# Editing an antibody Fv against an archaeal RNA-binding protein

The target is an RNA-binding protein from Candidatus Altarchaeales, possibly a single domain of it: MCESEIYIIHKGTEVMEKFMDEVVFVNVDNDKITFGKMFGEEKDLTGYKIVAIDLLNHRILTEKI

The starting Fv, with heavy chain (HC) and light chain (LC) each numbered sequentially: VH: DVQLVESGGGLVQPGGSLRLSCTVSGISVNDYVMTWVRQAPGKGLEYIGYISSGGSTNYADSVKGRFTISKDTSKNTVYLQMNSLRAEDTAVYYCARPSTNFYEDPLWGQGTLVTVSS VL: DIQMTQSPSTLSASVGDRVTITCQSSQNITNLFVLSWYQQKPGKAPKLLIYWTRLLESGVPSRFSGSGSGTEFTLTISSLQPDDFATYYCAGAGPDSPLTFGQGTKLEIK

Structure prediction before any mutation:
């Protein structure tokens, strides 16, 4: 199974932060995005949206609303 | 209300060290990625590195191994420790905070000049 | 790392002219590459004009526009105003490339 990397683009300074890797699931509930690894670790982004998904390279880009 | 003020610049000899400070008021440095960018006199902008809200750092190849970014939450300050300085490190150094939401402007400090010269 | 090369280095134009500044990347740009344009006046910090290739930042006059894809990106000013004297930088970042600025284009009035 191919695991995903999660990035945040920080508008204004244009810094691309790697937020999390080895992600196997993503849950979206309003403005809360939950990312989980296969072995239990979960992290949330609240007040963020997914702005692009690169399916070929397994990358998800997020940005603050 | 919200301000970023860089300080600590000055004249230093090649091979020397200098620590820059970016003192932040009105917001917490722990809520945002904080970025350093420099500009040599008469030249373009160059990315230096960032420190994330969680403390993770990233550096441009030109400074990797010589520069270190850290922060002190109790003083609400971001630091740029510069070691093994070279003449090409001469620049105005800016700290910056990204936009707080899609509609807010990013915030840049006024810059602090570092001159590396014998 | 991706390098960004701007052209021209200096551009002279008159008020009312349409001007175009080009930024070329050293590699094809993927969908996750964020390209932006900044304006900088002497002694001032950079100001964001265009985000994500073509999105106009709040408060930026509509005479500014951005476009591009692949390796070539452009900033266009449809009718140059006196306030547009400045140096312009493209900047890009992606998962495989840290933030990189072009070398700048100085826009001068004839």
């Amino acid at each position: 199974m191919c695991e995903s990397e999660i990035y945040i683009i920080h508008k204004g300074t244009e810094v691309m932060e790697k937020f999390m890797d080895e992600v196997v699931f993503v849950n979206v509930d309003n403005d809360k995005i939950t990312f989980g690894k296969m072995f239990g670790e979960e992290k949330d982004l609240t007040g963020y949206k997914i702005v692009a998904i690169d399916l070929l390279n397994h990358r998800i880009l997020t940005e603050k609303i | 209300d919200v301000q970023l003020v860089e300080s600590g610049g000055g004249l230093v000899q090649p091979g020397g060290s200098l620590r820059l400070s970016c003192t932040v008021s009105g917001i917490s440095v722990n809520d945002y990625v904080m970025t350093w960018v420099r500009q040599a006199p008469g030249k373009g902008l160059e990315y230096i590195g960032y420190i994330s809200s969680g403390g993770s750092t990233n550096y441009a190849d030109s400074v990797k191994g010589r520069f270190t970014i850290s922060k002190d939450t109790s003083k609400n300050t971001v630091y740029l420790q510069m070691n093994s300085l070279r003449a090409e490190d001469t620049a105005v150094y800016y700290c910056a905070r990204p936009s707080t939401n899609f509609y807010e402007d990013p915030l840049w400090g006024q810059g602090t000049l570092v001159t590396v010269s014998s | 790392d991706i390098q960004m090369t701007q052209s021209p280095s200096t551009l002279s134009a008159s008020v009312g002219d349409r001007v175009t500044i080009t930024c070329q990347s050293s590699q094809n740009i993927t969908n996750l590459f964020v390209l932006s344009w900044y304006q900088q006046k002497p002694g001032k910090a950079p100001k964001l004009l265009i985000y994500w290739t073509r999105l106009l930042e709040s408060g930026v006059p509509s005479r500014f526009s951005g476009s591009g894809s692949g390796t070539e990106f452009t900033l266009t000013i449809s009718s140059l105003q006196p306030d547009d004297f400045a140096t312009y930088y493209c900047a890009g970042a992606g998962p495989d490339s840290p933030l990189t600025f072009g070398q700048g284009t100085k826009l001068e009035i004839k």

All structures and outcomes here are computed, so experiments might show something different.

## Around target K11

Round 1. How do N to L at HC position 101 and Y to E at LC position 51 rate as a change to binding?

Prediction: Highly beneficial, most likely. Framework LC Y51 lies against target K11, E14 and E63, hydrogen bonding to E63. Glutamate trades that bond for a salt bridge with K11, which may outweigh its closeness to the two target acids. HC 101, in CDR-H3, merely shifts from grazing target I65 to grazing K64. Elsewhere, HC Y50 gains a hydrogen bond to the target K18 backbone, while bonds from HC F102 and LC S36 disappear. Neither edit is isolated, and both enter the running best.

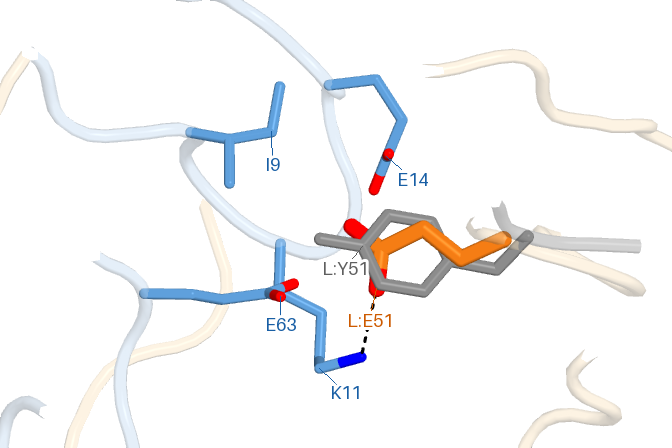
Y to E at LC 51 near target K11, E14 and E63, with the old side chain gray, the new one orange and target residues blue. In every panel, a dashed line is a polar contact in that particular model; only those that persist from model to model count as bonds in the text.

Round 2. Do S to G at HC position 99 and A to T at LC position 93 improve, impair or maintain binding?

Prediction: They likely impair it severely. HC S99 makes two hydrogen bonds to the target K11 backbone, and the variant has no reliable placement. Glycine removes the hydroxyl and may loosen CDR-H3. LC A93 only brushes target E14 and M16, but threonine could crowd that spot.

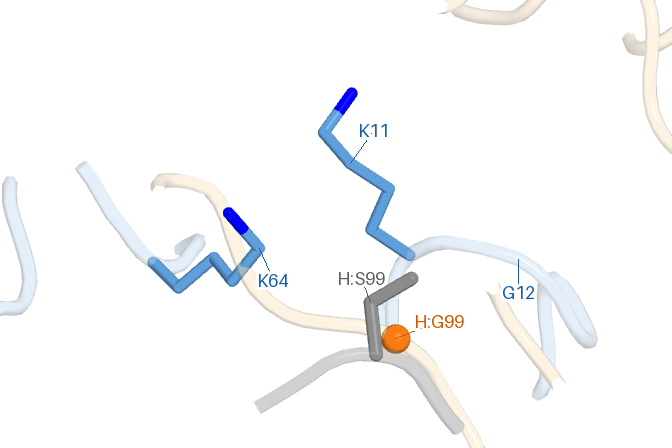
S to G at HC 99, overlaid on the earlier pose, with target K11, G12 and K64.

Round 3. Would S to G at HC position 52, L to N at HC 101 and E to Y at LC 51 be a gain or a loss?

Prediction: A large loss. Both round 1 edits are undone. LC Y51 regains its bond to target E63, and LC S36 and Y38 bond to E14, but this position's salt bridge to K11 goes, as does the HC Y50 bond to K18. That suggests the charge pair is valuable, although HC 52, which skims target E17 either way, also changes.

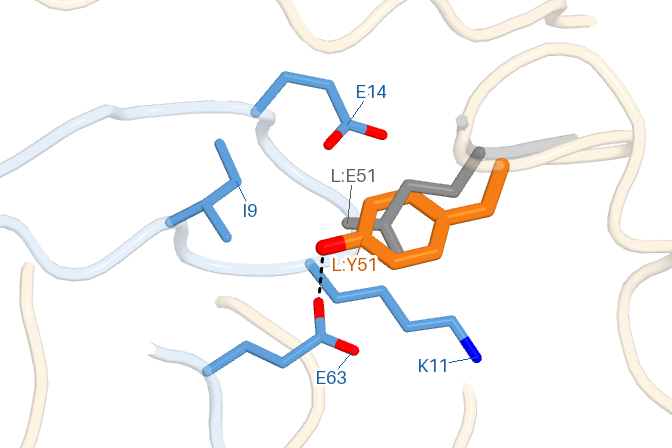
E to Y at LC 51 beside target I9, K11, E14 and E63.

## CDR-L1 and the strands around target L61

Round 4. With Y to W at HC position 50, S to T at HC 52 and L to A at LC 32, does the binder hold on as well?

Prediction: No, far less well. LC L32 rests on target A52, D54, R59 and L61, a patch alanine is probably too short to cover. In CDR-H2, tryptophan lacks the hydroxyl of HC Y50, which sits on target V15 and E17, and threonine adds bulk near E17. The model cannot settle on a pose, so these explanations are tentative.

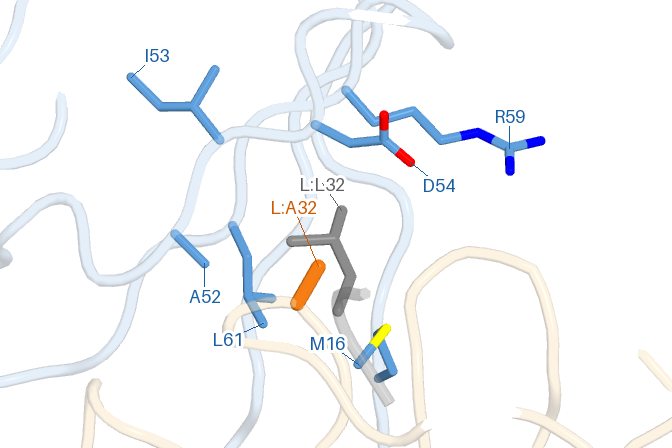
L to A at LC 32, set on the earlier pose, with target A52, D54, R59 and L61.

Round 5. Given S to P at HC position 99 and L to A at LC 32, does binding drop?

Prediction: Yes, steeply. Proline has neither the backbone NH nor the hydroxyl that HC S99 can offer target K11, and LC 32 again loses most of its nonpolar surface. Either could explain why no dependable complex emerges.

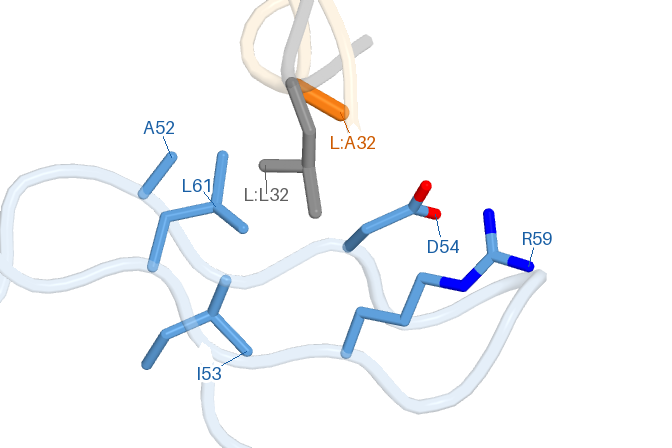
L to A at LC 32 facing target A52, D54, R59 and L61.

Round 6. V to A at HC position 33, S to Q at HC 99 and L to I at LC 32: keep or toss?

Prediction: Toss; modelled binding worsens greatly, and the pose is uncertain. Alanine shortens a CDR-H1 side chain lying on target H10 and E17, while glutamine may be too long beside K11. Isoleucine matches leucine's size but branches nearer the backbone, which may fit the target L61 patch poorly.

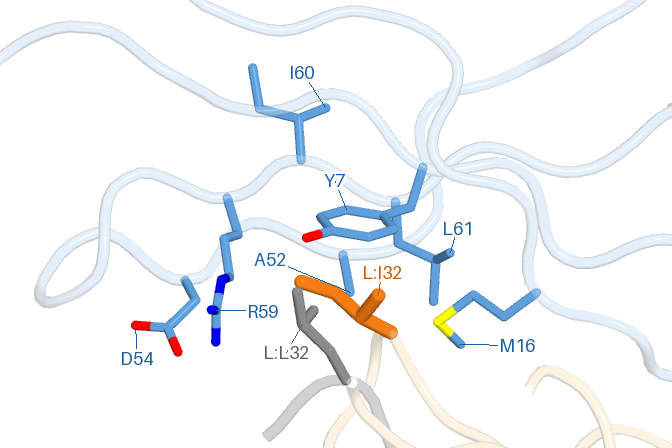
L to I at LC 32, placed on the earlier pose, with target A52, D54, R59 and L61.

Round 7. How do L to F at HC position 101, L to N at LC 32 and V to L at LC 34 rate?

Prediction: Very harmful, most likely. Asparagine puts a polar amide where LC L32 covers target A52 and L61. The other edits enlarge LC V34, already against target I9, and HC L101, near K64. With no trustworthy structure, poor burial and crowding remain guesses.

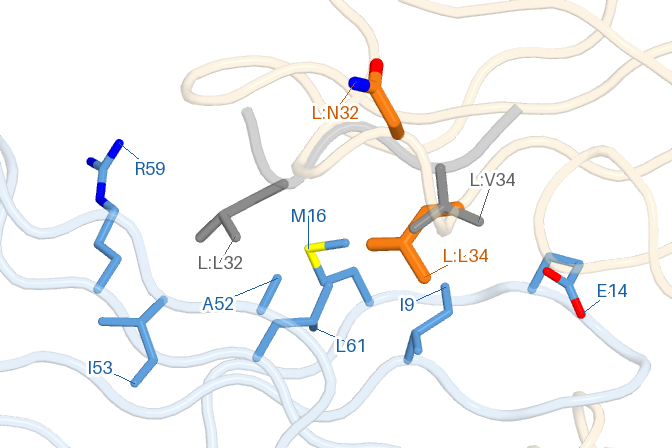
L to N at LC 32 and V to L at LC 34 on the earlier pose, near target I9, A52 and L61.

## CDR-L3 and target Y7

Round 8. Do L to N at HC position 101 and P to D at LC 95 improve, impair or maintain binding?

Prediction: They likely impair it badly, leaving the docking unresolved. LC P95 nestles against target Y7, M16 and R59. Aspartate might pair with R59, but it gives up a rigid, nonpolar ring. HC 101 loses only a glancing contact with target K64.

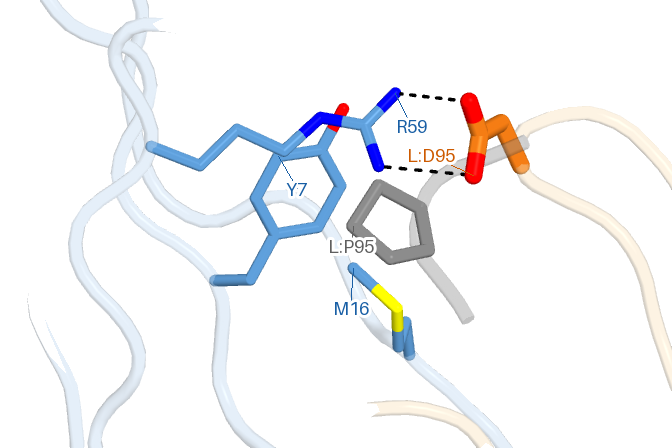
P to D at LC 95 beside target Y7, M16 and R59.

Round 9. Would E to Y at LC position 51 and P to D at LC 95 be a gain or a loss?

Prediction: A heavy loss. Tyrosine cannot form the salt bridge to target K11, and no convincing pose appears. The starting design has a defined pose with both LC Y51 and HC N101, so suspicion here and in round 8 falls on aspartate at LC 95.

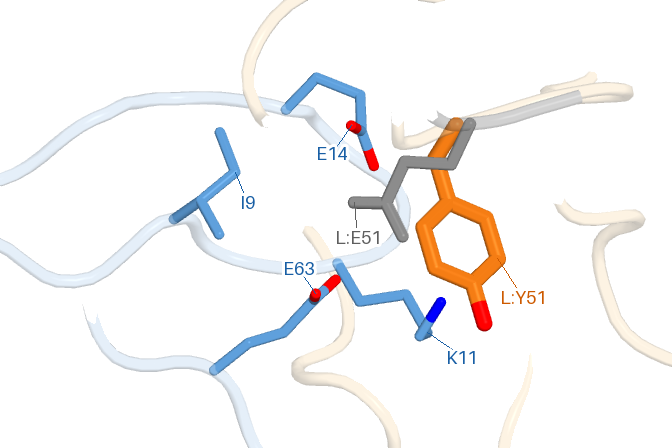
E to Y at LC 51, superimposed on the earlier pose, with target K11, E14 and E63.

## The heavy-chain loops and CDR-L2

Round 10. With V to P at HC position 33, L to P at HC 101 and W to F at LC 52, does the binder hold on as well?

Prediction: Yes, and even better. HC P101 settles against target G47, Y48 and K64, where leucine only grazed K64, and may stiffen CDR-H3. HC P33 stays on target H10 but leaves E17. In CDR-L2, LC F52 lies on target V51 and E63, giving up tryptophan's L61 contact and hydrogen bond to E63. HC Y50 and S99 each lose a hydrogen bond too, so better fit plausibly compensates. All three edits join the running best and share the credit.

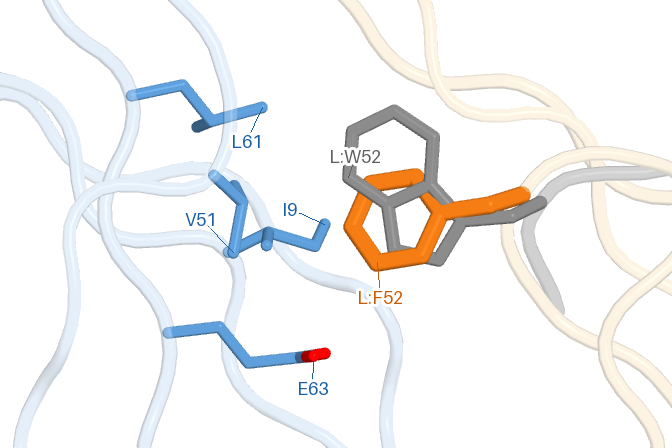
W to F at LC 52 among target I9, V51, L61 and E63.

Round 11. Given P to V at HC position 33, P to N at HC 101 and N to A at LC 31, does binding drop?

Prediction: Yes, it drops. HC N101 leaves target G47 and Y48, and the salt bridge from HC E104 to target K64 disappears. In CDR-L1, alanine cannot replace the LC N31 hydrogen bond to target D54. HC 33 touches target H10 either way, making the other two edits likelier causes.

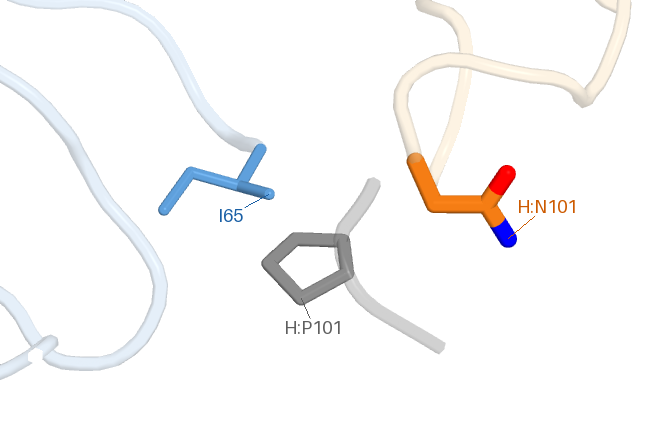
P to N at HC 101 near target I65, with the old binder laid onto the new pose.

Round 12. Y to R at HC position 50 and S to K at HC 99: keep or toss?

Prediction: Toss; expected binding is much weaker, with no clear pose. Arginine could reach target E17, but removes the aromatic ring covering V15. Lysine puts a long, positive side chain beside target K11, inviting crowding and repulsion.

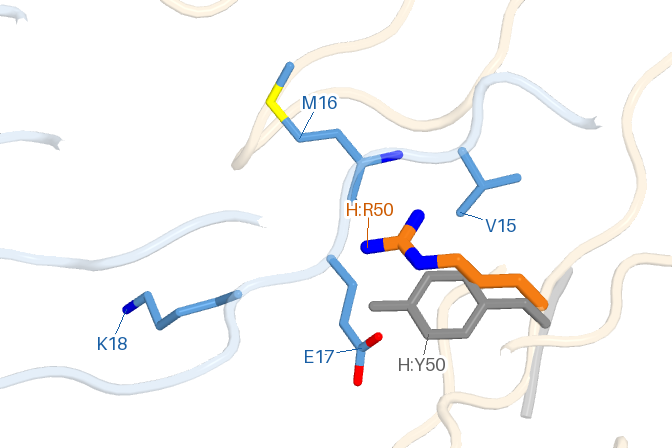
Y to R at HC 50, mapped onto the earlier pose, with target V15, E17 and K18.

## Around target R59

Round 13. How do G to E at LC position 94 and D to K at LC 96 rate?

Prediction: Harmful, most likely. LC D96 forms a salt bridge with target R59, whereas lysine shares arginine's charge and finds no stable partner. LC 94 only brushes target M16 before and after. The lost bridge is the simplest explanation, though contacts with target T13 and V15 also slip.

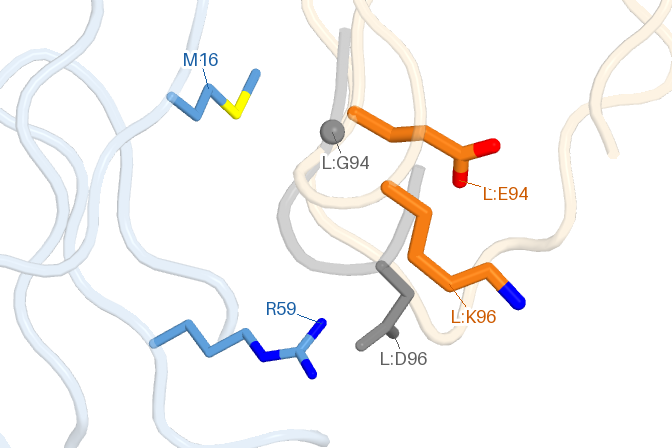
D to K at LC 96 and G to E at LC 94 near target M16 and R59.

Round 14. Do S to N at HC position 52, L to I at LC 32 and D to N at LC 96 improve, impair or maintain binding?

Prediction: They likely impair it sharply. Asparagine at LC 96 lacks the charge that attracts target R59, and isoleucine reshapes the neighboring contact with L61. HC S52 has little contact to lose at target E17. The binder cannot be placed reliably, so the blame stays undivided.

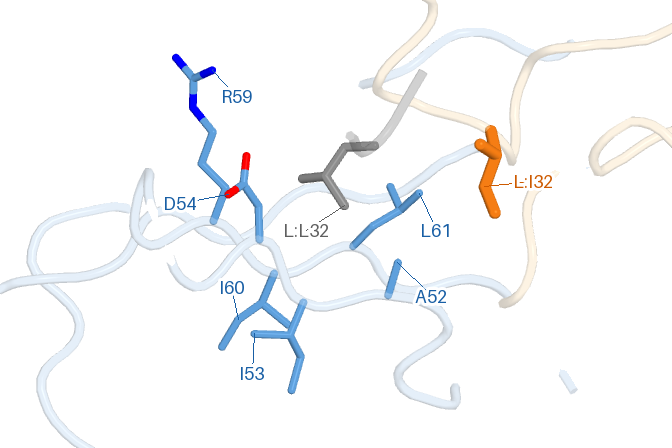
L to I at LC 32, shown on the earlier pose, with target A52, D54, R59 and L61.

## Around target I9 to T13

Round 15. Would A to Y at HC position 96, P to L at HC 98 and L to I at LC 32 be a gain or a loss?

Prediction: A major loss, with no credible pose. HC A96 skims target T13, and HC P98 presses on H10 and T13, so larger residues may obstruct this turn. Isoleucine at LC 32 again accompanies a steep decline, though it is never tested alone.

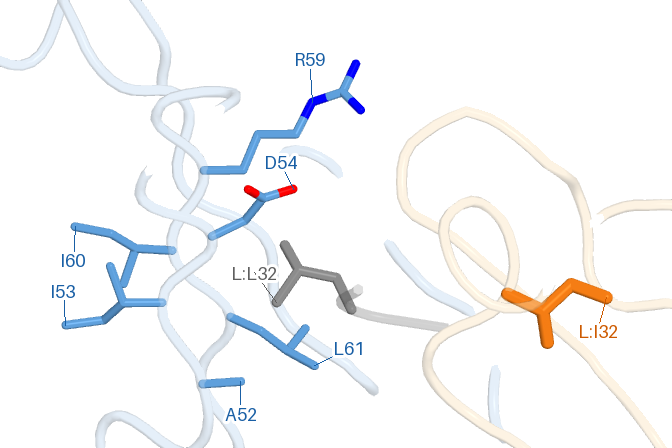
L to I at LC 32 against target A52, D54 and L61, using the earlier pose.

Round 16. With T to I at HC position 100, V to P at LC 34 and F to E at LC 52, does the binder hold on as well?

Prediction: No, much less well, and its placement is doubtful. Glutamate replaces a ring on target V51 with a negative charge beside E63. Proline may distort the backbone where LC V34 meets target I9. HC T100 hardly reaches target K64, so its contacts explain little.

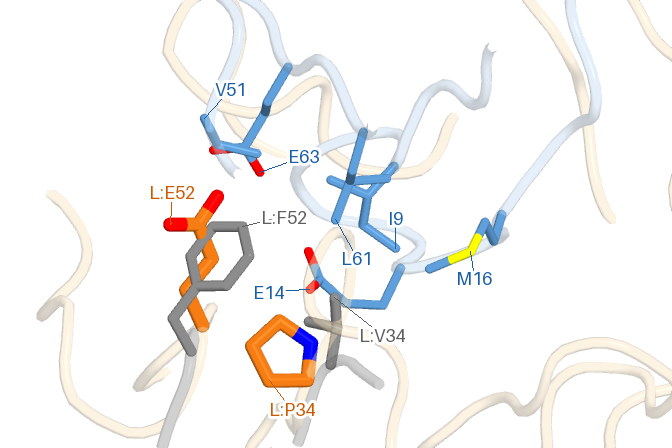
F to E at LC 52 and V to P at LC 34, laid on the earlier pose, near target I9, V51 and E63.

Round 17. Given N to H at LC position 31, V to F at LC 34 and E to W at LC 57, does binding drop?

Prediction: Yes, drastically, and no firm pose remains. Tryptophan removes the LC E57 salt bridge to target K11. Phenylalanine may overfill the space by target I9, and histidine may not reproduce the bond to D54.

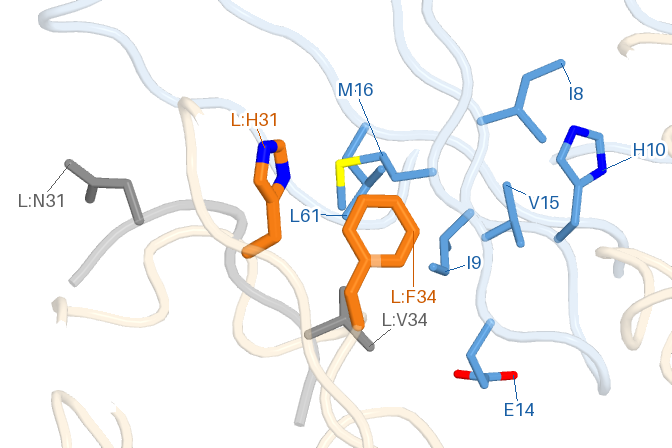
V to F at LC 34 and N to H at LC 31, modelled on the earlier pose, with target I9, E14 and M16.

Round 18. V to I at LC position 34 and F to W at LC 52: keep or toss?

Prediction: Toss; computed binding worsens. LC I34 adds target M16 to its I9 contact, while LC W52 reaches I9 and restores the hydrogen bond to E63. However, LC L32 loses touch with target A52. Two larger side chains around I9 may nudge CDR-L1 out of place, so extra contacts need not help.

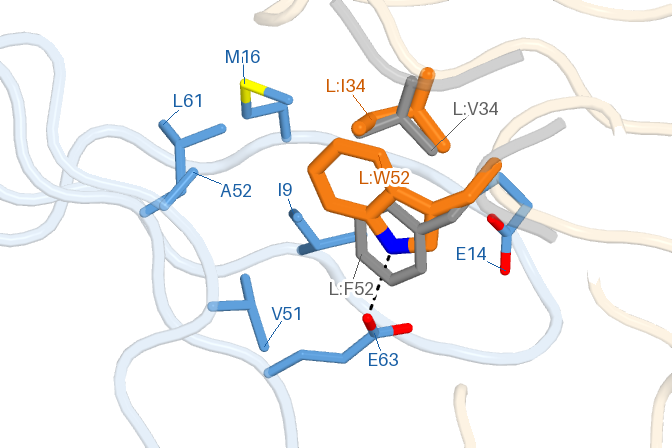
F to W at LC 52 and V to I at LC 34 around target I9, M16, V51 and E63.

## What this target wants

The best design comes from round 10 and is predicted to bind far better than the start. It carries HC P33, HC P101, LC E51 and LC F52.

Its sequence: VH: DVQLVESGGGLVQPGGSLRLSCTVSGISVNDYPMTWVRQAPGKGLEYIGYISSGGSTNYADSVKGRFTISKDTSKNTVYLQMNSLRAEDTAVYYCARPSTPFYEDPLWGQGTLVTVSS VL: DIQMTQSPSTLSASVGDRVTITCQSSQNITNLFVLSWYQQKPGKAPKLLIEFTRLLESGVPSRFSGSGSGTEFTLTISSLQPDDFATYYCAGAGPDSPLTFGQGTKLEIK

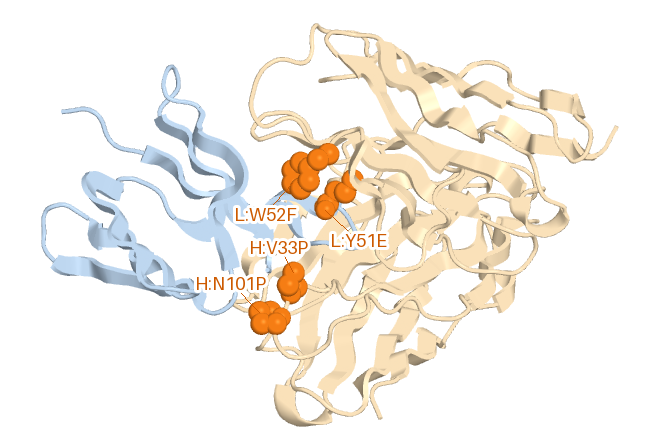
The whole final complex, with the target pale blue, the binder pale orange and side chains that differ from the start as orange spheres.

The predictions favor acids facing the target's basic residues: LC E51 and E57 at K11, LC D96 at R59, and HC E104 at K64. Small polar residues supply hydrogen bonds, from HC S99 to the target K11 backbone and from LC N31 to D54.

They also favor closely fitted nonpolar side chains: LC L32 on target A52 and L61, LC V34 on I9, LC F52 on V51, and HC Y50 on V15. Compact proline rings appear to suit target H10 (HC P33 and P98), Y48 (HC P101), and Y7 and M16 (LC P95).

Since every round combines edits, individual preferences remain inferences. With that limit, the predictions argue against replacing LC L32 or HC S99, enlarging LC V34, removing the acids that face target K11 and R59, or putting charges in place of the rings at HC 50, LC 52 and LC 95.